The target is brain fatty acid-binding protein.

Target sequence: MVEAFCATWKLTESQNFDEYMKALGVGFATRQVGNVTKPTVIISQEGDRVVIRTQSTFKNTEISFHLGEEFDETTADDRNCKSVVSLDGDKLVHVQKWDGKETNFVREIKDGKMIMTLTFGDVVAVRHYEKA

Starting binder sequence: GPKLDVFIKKVAENKYSVTVYFNGKEIVKLSGVKEVHTYYMEKTNIILYVILEENKYTLVLFSKIKKKAEVYEVDEDKEESITYYENN

All structures and outcomes here are computed predictions, and none has been tested by experiment.

The first design puts isoleucine in place of Glu80, on strand 8 of the binder. The glutamate rests against target Gly27 and Ala29, and hydrogen-bonds to Thr30 and to the backbone of Ala29 and Thr30. When this substitution is modeled, the complex is destabilized. No reliable bound arrangement emerges, probably because a hydrocarbon side chain cannot replace those hydrogen bonds. The starting design remains the running best.

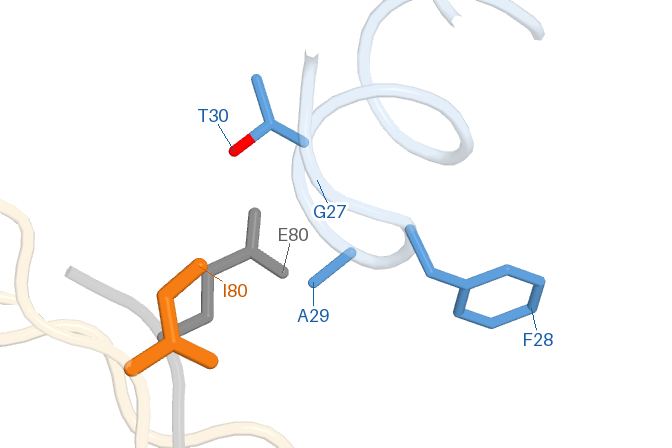
Isoleucine in place of Glu80, overlaid on the earlier pose near target Gly27 to Thr30, with the old side chain gray, the new one orange and target residues blue. Each close-up shows one of several predicted models, with close polar atoms joined by dashes; the description keeps to bonds found in a majority of the models.

The next design has phenylalanine in place of Leu59, a strand 6 residue that touches target Ala29 and Val33. After this substitution, the predicted affinity is lower, so leucine stays. The binder cannot be placed with confidence, and one plausible reason is that a rigid ring is too bulky to fit against this part of the target helix.

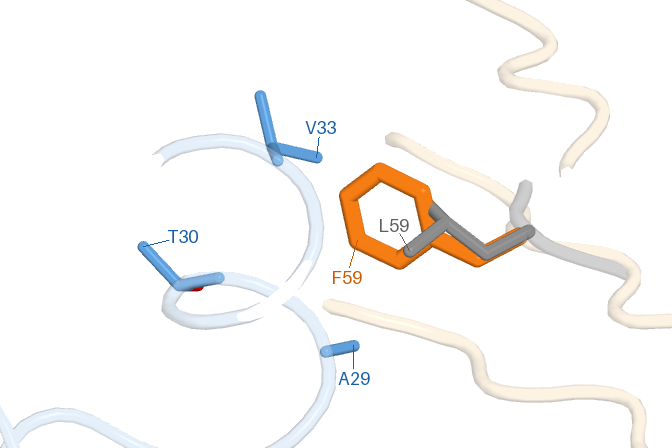
Phenylalanine in place of Leu59, with target Ala29, Thr30 and Val33.

On strand 4, tyrosine goes in place of Met41, which lies against target Gln32. Grafting it onto the running best loosens the predicted grip on the target, and it is dropped. With no dependable pose to inspect, we can only infer that flexible methionine adapts to this spot better than a broad ring does.

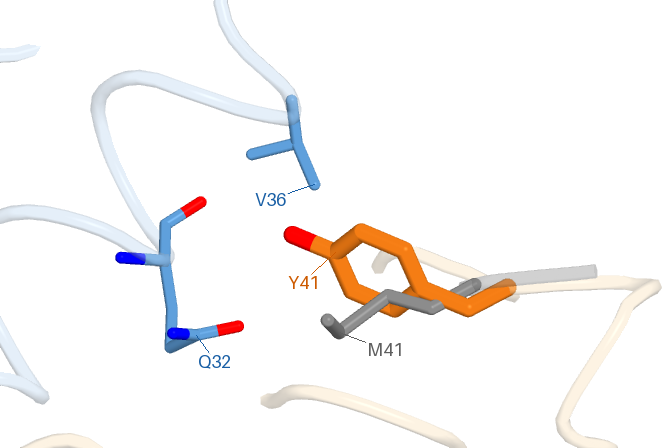
Tyrosine in place of Met41, overlaid on the earlier pose beside target Gln32 and Val36.

Glutamate in place of Lys66 reverses a charge at a binder loop position that has no lasting contact with the target. This renders the binder neither appreciably more nor less potent in the prediction, and lysine is retained. The glutamate makes no lasting contact either, which likely explains why the sign of the charge matters so little.

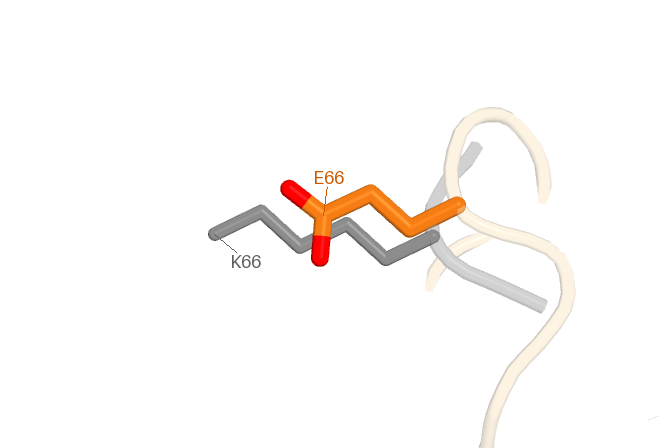
Glutamate in place of Lys66, with no target residue close enough to draw.

Another design puts threonine in place of Glu80, the binder residue that hydrogen-bonds to target Ala29 and Thr30. Were the binder to take it on, the expected result would be weaker binding, so the running best stands. The bound position becomes uncertain. Threonine can form hydrogen bonds, but it is short and uncharged, which suggests that polarity alone is not enough here.

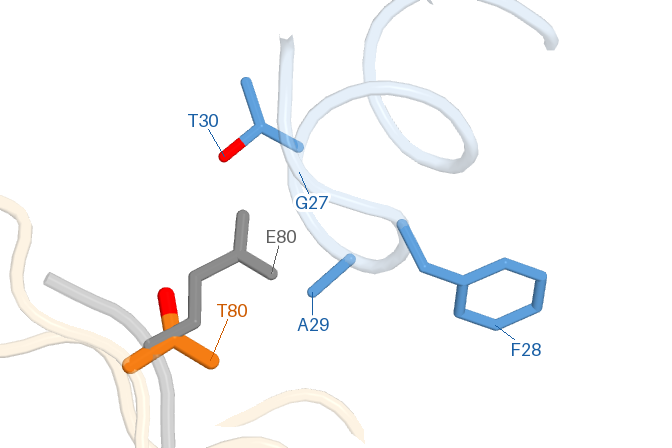
Threonine in place of Glu80, overlaid on the earlier pose near target Gly27 to Thr30.

Phenylalanine in place of Tyr57 removes the hydroxyl from a strand 6 ring that touches target Val33. The binder is now predicted to bind far more readily, and this design becomes the running best. The ring keeps Val33 and also meets target Phe58. A hydroxyl is costly to bury without a hydrogen-bond partner, so removing it probably lets the ring settle between these nonpolar side chains.

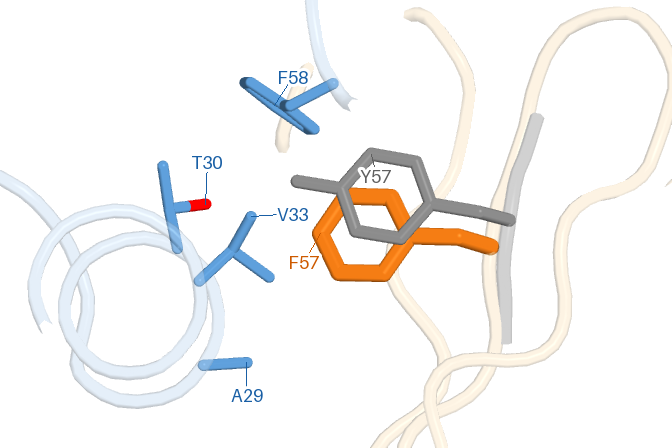
Phenylalanine in place of Tyr57, with target Ala29, Thr30, Val33 and Phe58.

Threonine in place of Glu80 is now tried on the binder carrying Phe57. Here the glutamate has its earlier contacts and also hydrogen-bonds to the backbone of target Phe28. In the model, the substitution greatly destabilizes the complex, and it is not kept. Threonine holds no steady contact with the target. Backbone NH groups at the start of a helix make good partners for a carboxylate, and threonine seems to lack the reach and charge to engage them.

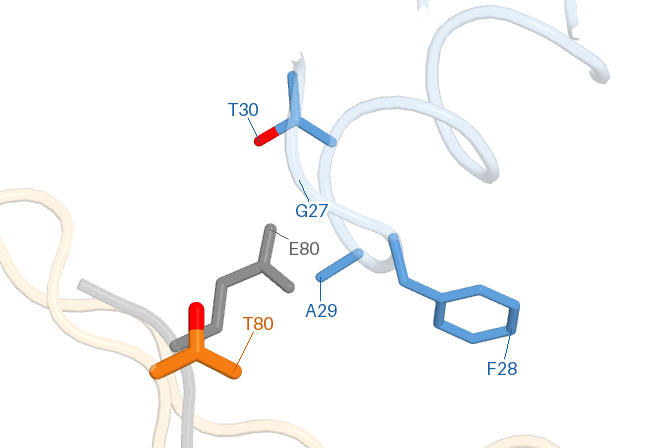
Threonine in place of Glu80, with target Gly27, Phe28, Ala29 and Thr30.

Phenylalanine in place of Glu80 brings a large ring to the same position, where the glutamate bonds to the target backbone from Phe28 to Thr30. The computed affinity is much lower afterward, so glutamate stays. No trustworthy pose is found. Size apparently cannot make up for the missing hydrogen-bond acceptors.

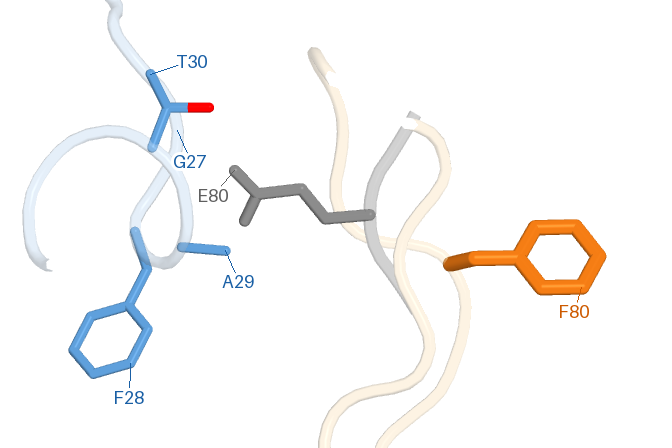
Phenylalanine in place of Glu80, with target Gly27, Phe28, Ala29 and Thr30.

On strand 6, lysine goes in place of Phe57, whose ring touches target Val33 and Phe58. Adding it to the running best greatly loosens the modeled grip, and it is set aside. The prediction settles on no clear complex, plausibly because a charged amine would have to give up water to sit among nonpolar neighbors.

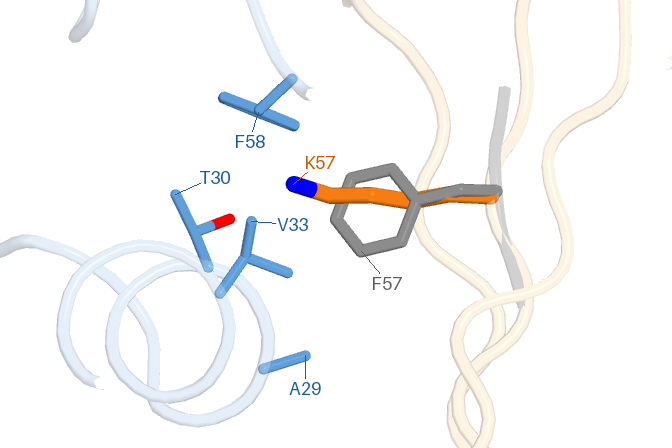
Lysine in place of Phe57, overlaid on the earlier pose near target Ala29, Thr30, Val33 and Phe58.

Isoleucine in place of Phe57 offers those same target partners, Val33 and Phe58, a branched nonpolar side chain. It is predicted to make the binder far less potent, and phenylalanine is retained. The binder's placement is too uncertain to read contacts from. Being hydrophobic seems insufficient at this position, where the length and flat face of the ring may both matter.

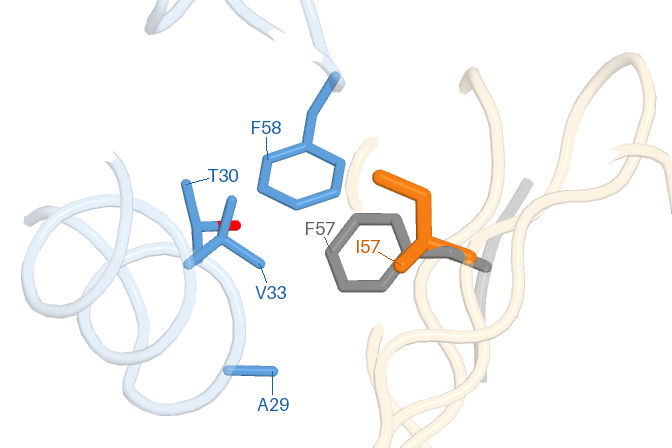
Isoleucine in place of Phe57, with target Ala29, Thr30, Val33 and Phe58.

The next design has lysine in place of Ile65, a binder loop residue with no steady partner on the target. Adopting it would bring essentially no change in predicted binding, and the running best keeps isoleucine. Lysine finds no partner either. Even a large change in chemistry can apparently pass unnoticed when the side chain lies outside the interface.

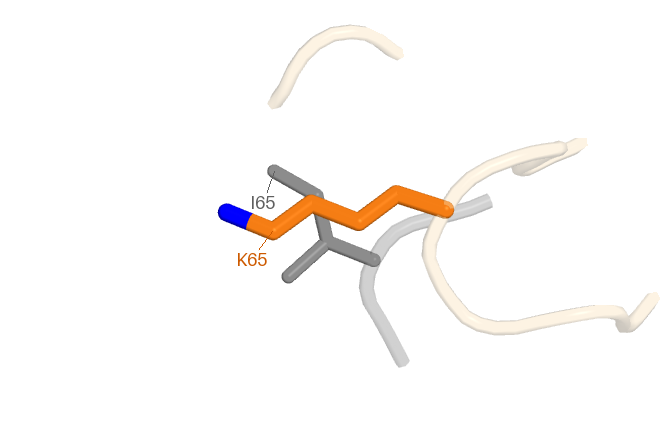
Lysine in place of Ile65, with no target residue close enough to draw.

On strand 7, leucine goes in place of Tyr72, which leans on target Phe28 and Ala29. So altered, the binder is expected to bind less readily, and tyrosine stays. Leucine still touches both residues, but binder Leu61 loses its contact with target Phe28. The aromatic ring may help hold Phe28 where Leu61 can reach it, a reminder to look at the neighbors of any substitution.

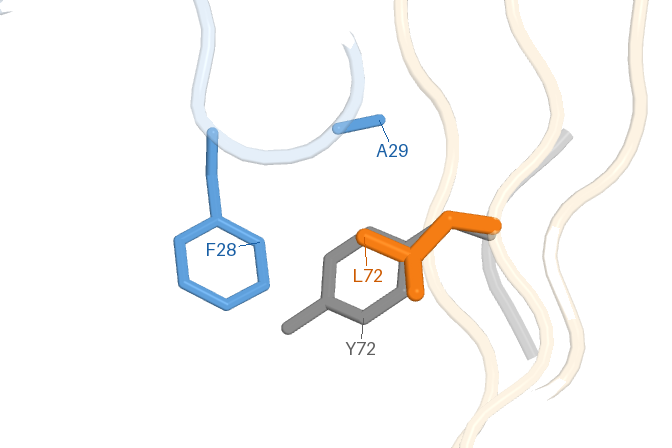
Leucine in place of Tyr72, with target Phe28 and Ala29.

Leucine in place of Val50 lengthens a strand 5 side chain that, in the running best, touches target Val33. When it is modeled, the complex is stabilized, and this design becomes the running best. Leucine keeps the Val33 contact, and the gains appear elsewhere: binder Tyr39 hydrogen-bonds to target Thr57, binder Met41 meets target Val36, and binder Leu48 meets target Gln32. The extra carbon may fill space in a way that seats the surrounding strands better.

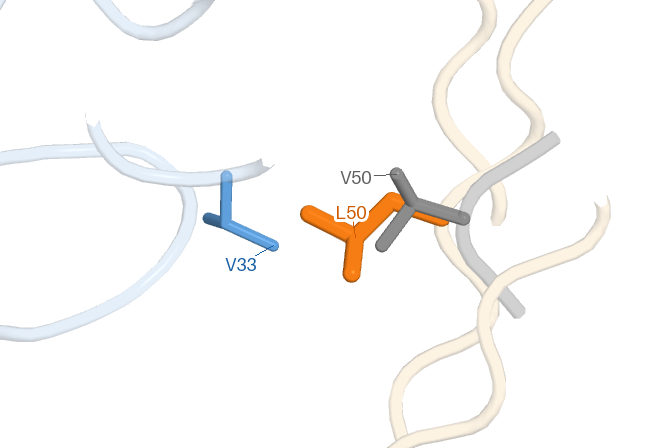
Leucine in place of Val50, with target Val33.

Glycine in place of Glu76 removes a binder loop side chain that makes no lasting target contact. After this substitution, the predicted affinity is higher, and glycine is carried forward. It makes no lasting contact itself, but binder Leu59 shifts from target Gln32 to Val33, binder Lys78 is no longer close to target Lys59, and binder Glu80 stops resting on target Gly27. A more flexible loop may ease the repulsion between the lysines, although that explanation is indirect.

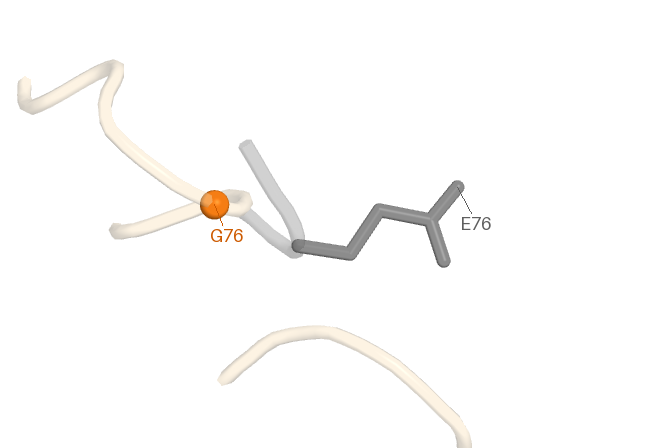
Glycine in place of Glu76, with no target residue close enough to draw.

Phenylalanine in place of Tyr72 takes the hydroxyl off the binder ring that meets target Phe28 and Ala29. Grafting it onto the running best leaves the computed grip about the same, so tyrosine remains. Both contacts persist, while binder Leu59 moves from target Val33 back to Gln32. Read alongside the leucine variant, this suggests that the ring matters at position 72 and the hydroxyl is dispensable.

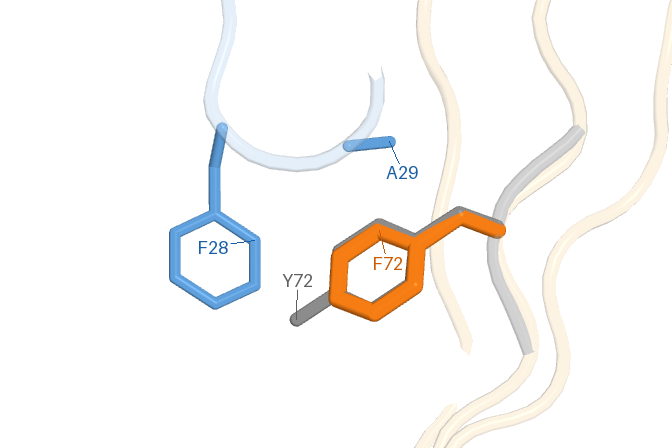
Phenylalanine in place of Tyr72, with target Phe28 and Ala29.

On strand 8, tyrosine goes in place of Glu79, which only grazes target Gly27, Phe28 and Ala29. This renders the binder far less potent in the prediction, and it is not kept. Tyrosine brushes just Phe28 and Ala29. Such faint contacts do not explain so large an effect, though a negative charge near the start of the target helix may be helpful.

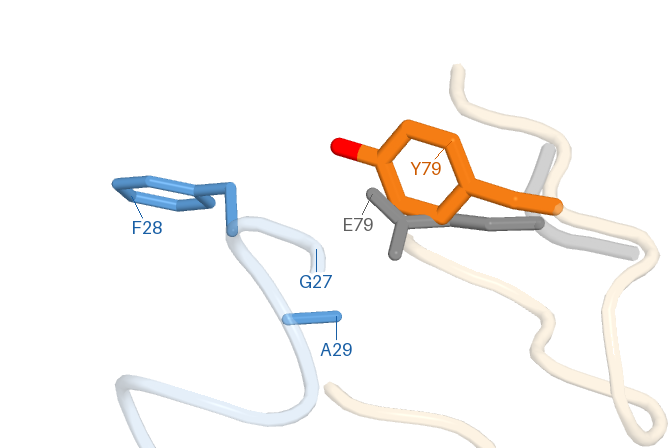
Tyrosine in place of Glu79, with target Gly27, Phe28 and Ala29.

Phenylalanine in place of Glu79 puts a wholly nonpolar ring where the glutamate skims target Gly27 to Ala29. Were the binder to take it on, a large loss of binding would be expected, so glutamate stays. The ring has no steady target contact. Both aromatic variants remove a charge and add bulk, and either change could be responsible.

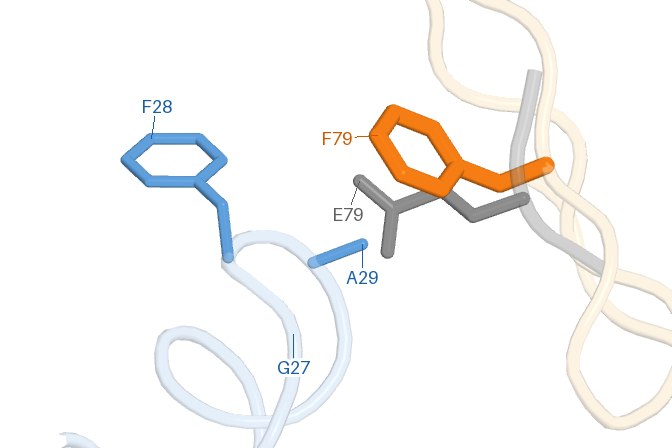
Phenylalanine in place of Glu79, with target Gly27, Phe28 and Ala29.

Valine in place of Phe57 shrinks the binder side chain that spans target Val33 and Phe58. The binder is now predicted to bind far less readily, and the running best is unchanged. Valine touches Phe58 but loses Val33, and binder Leu48 loses target Val36. Binder Glu79 gains contact with target Gly27 and Ala29 and a hydrogen bond to the Phe28 backbone, yet these do not compensate. Valine is probably too short to bridge the patch.

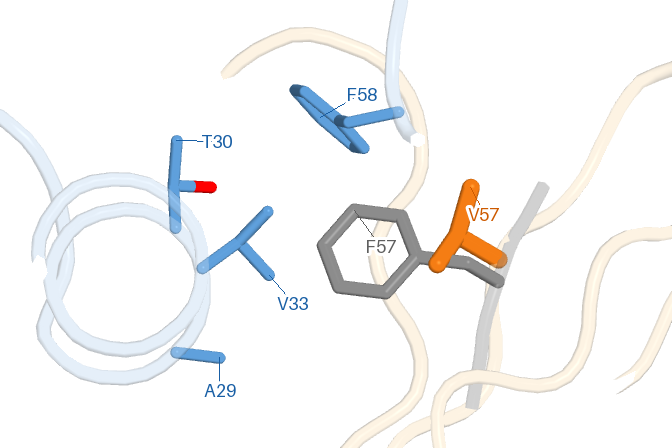
Valine in place of Phe57, with target Ala29, Thr30, Val33 and Phe58.

The best design overall carries phenylalanine in place of Tyr57, leucine in place of Val50 and glycine in place of Glu76. Its predicted binding is far better than that of the start, and its interface is modeled with confidence.

Final binder sequence: GPKLDVFIKKVAENKYSVTVYFNGKEIVKLSGVKEVHTYYMEKTNIILYLILEENKFTLVLFSKIKKKAEVYEVDGDKEESITYYENN

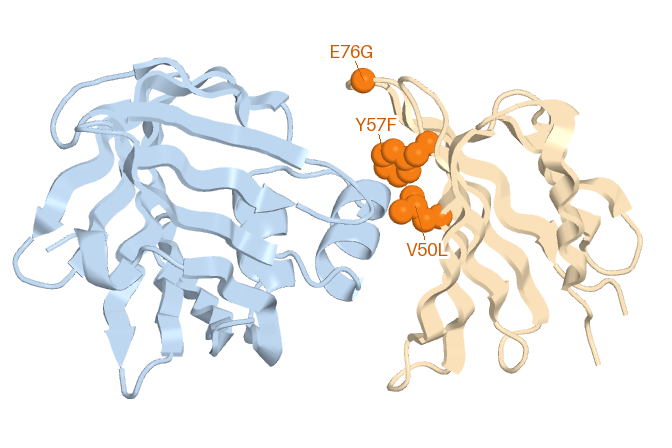
The whole final complex, with the target pale blue, the binder pale orange and the side chains that differ from the start as orange spheres.

Against this target, the predictions favor a largely nonpolar face of strands covering the target's helical Phe28, Ala29, Gln32, Val33 and Val36 and its loop residues Thr57 and Phe58. Binder position 57 does best with phenylalanine bridging target Val33 and Phe58, while tyrosine, lysine, isoleucine and valine all fall far behind. Leucine is preferred over valine at binder position 50 and over phenylalanine at 59, methionine over tyrosine at 41, and tyrosine or phenylalanine over leucine at 72. Binder His37, Tyr39, Leu48, Leu52 and Leu61 complete the interface, but their preferences are untested.

At the edge of that face, the predictions favor keeping binder Glu79 and Glu80, even though neither is among the final design's firm contacts. Aromatic rings at either position, and isoleucine or threonine at 80, are best avoided. In the binder's loops, glycine is favored at 76, perhaps because it lets like charges move apart, whereas the substitutions tried at 65 and 66 make little predicted difference.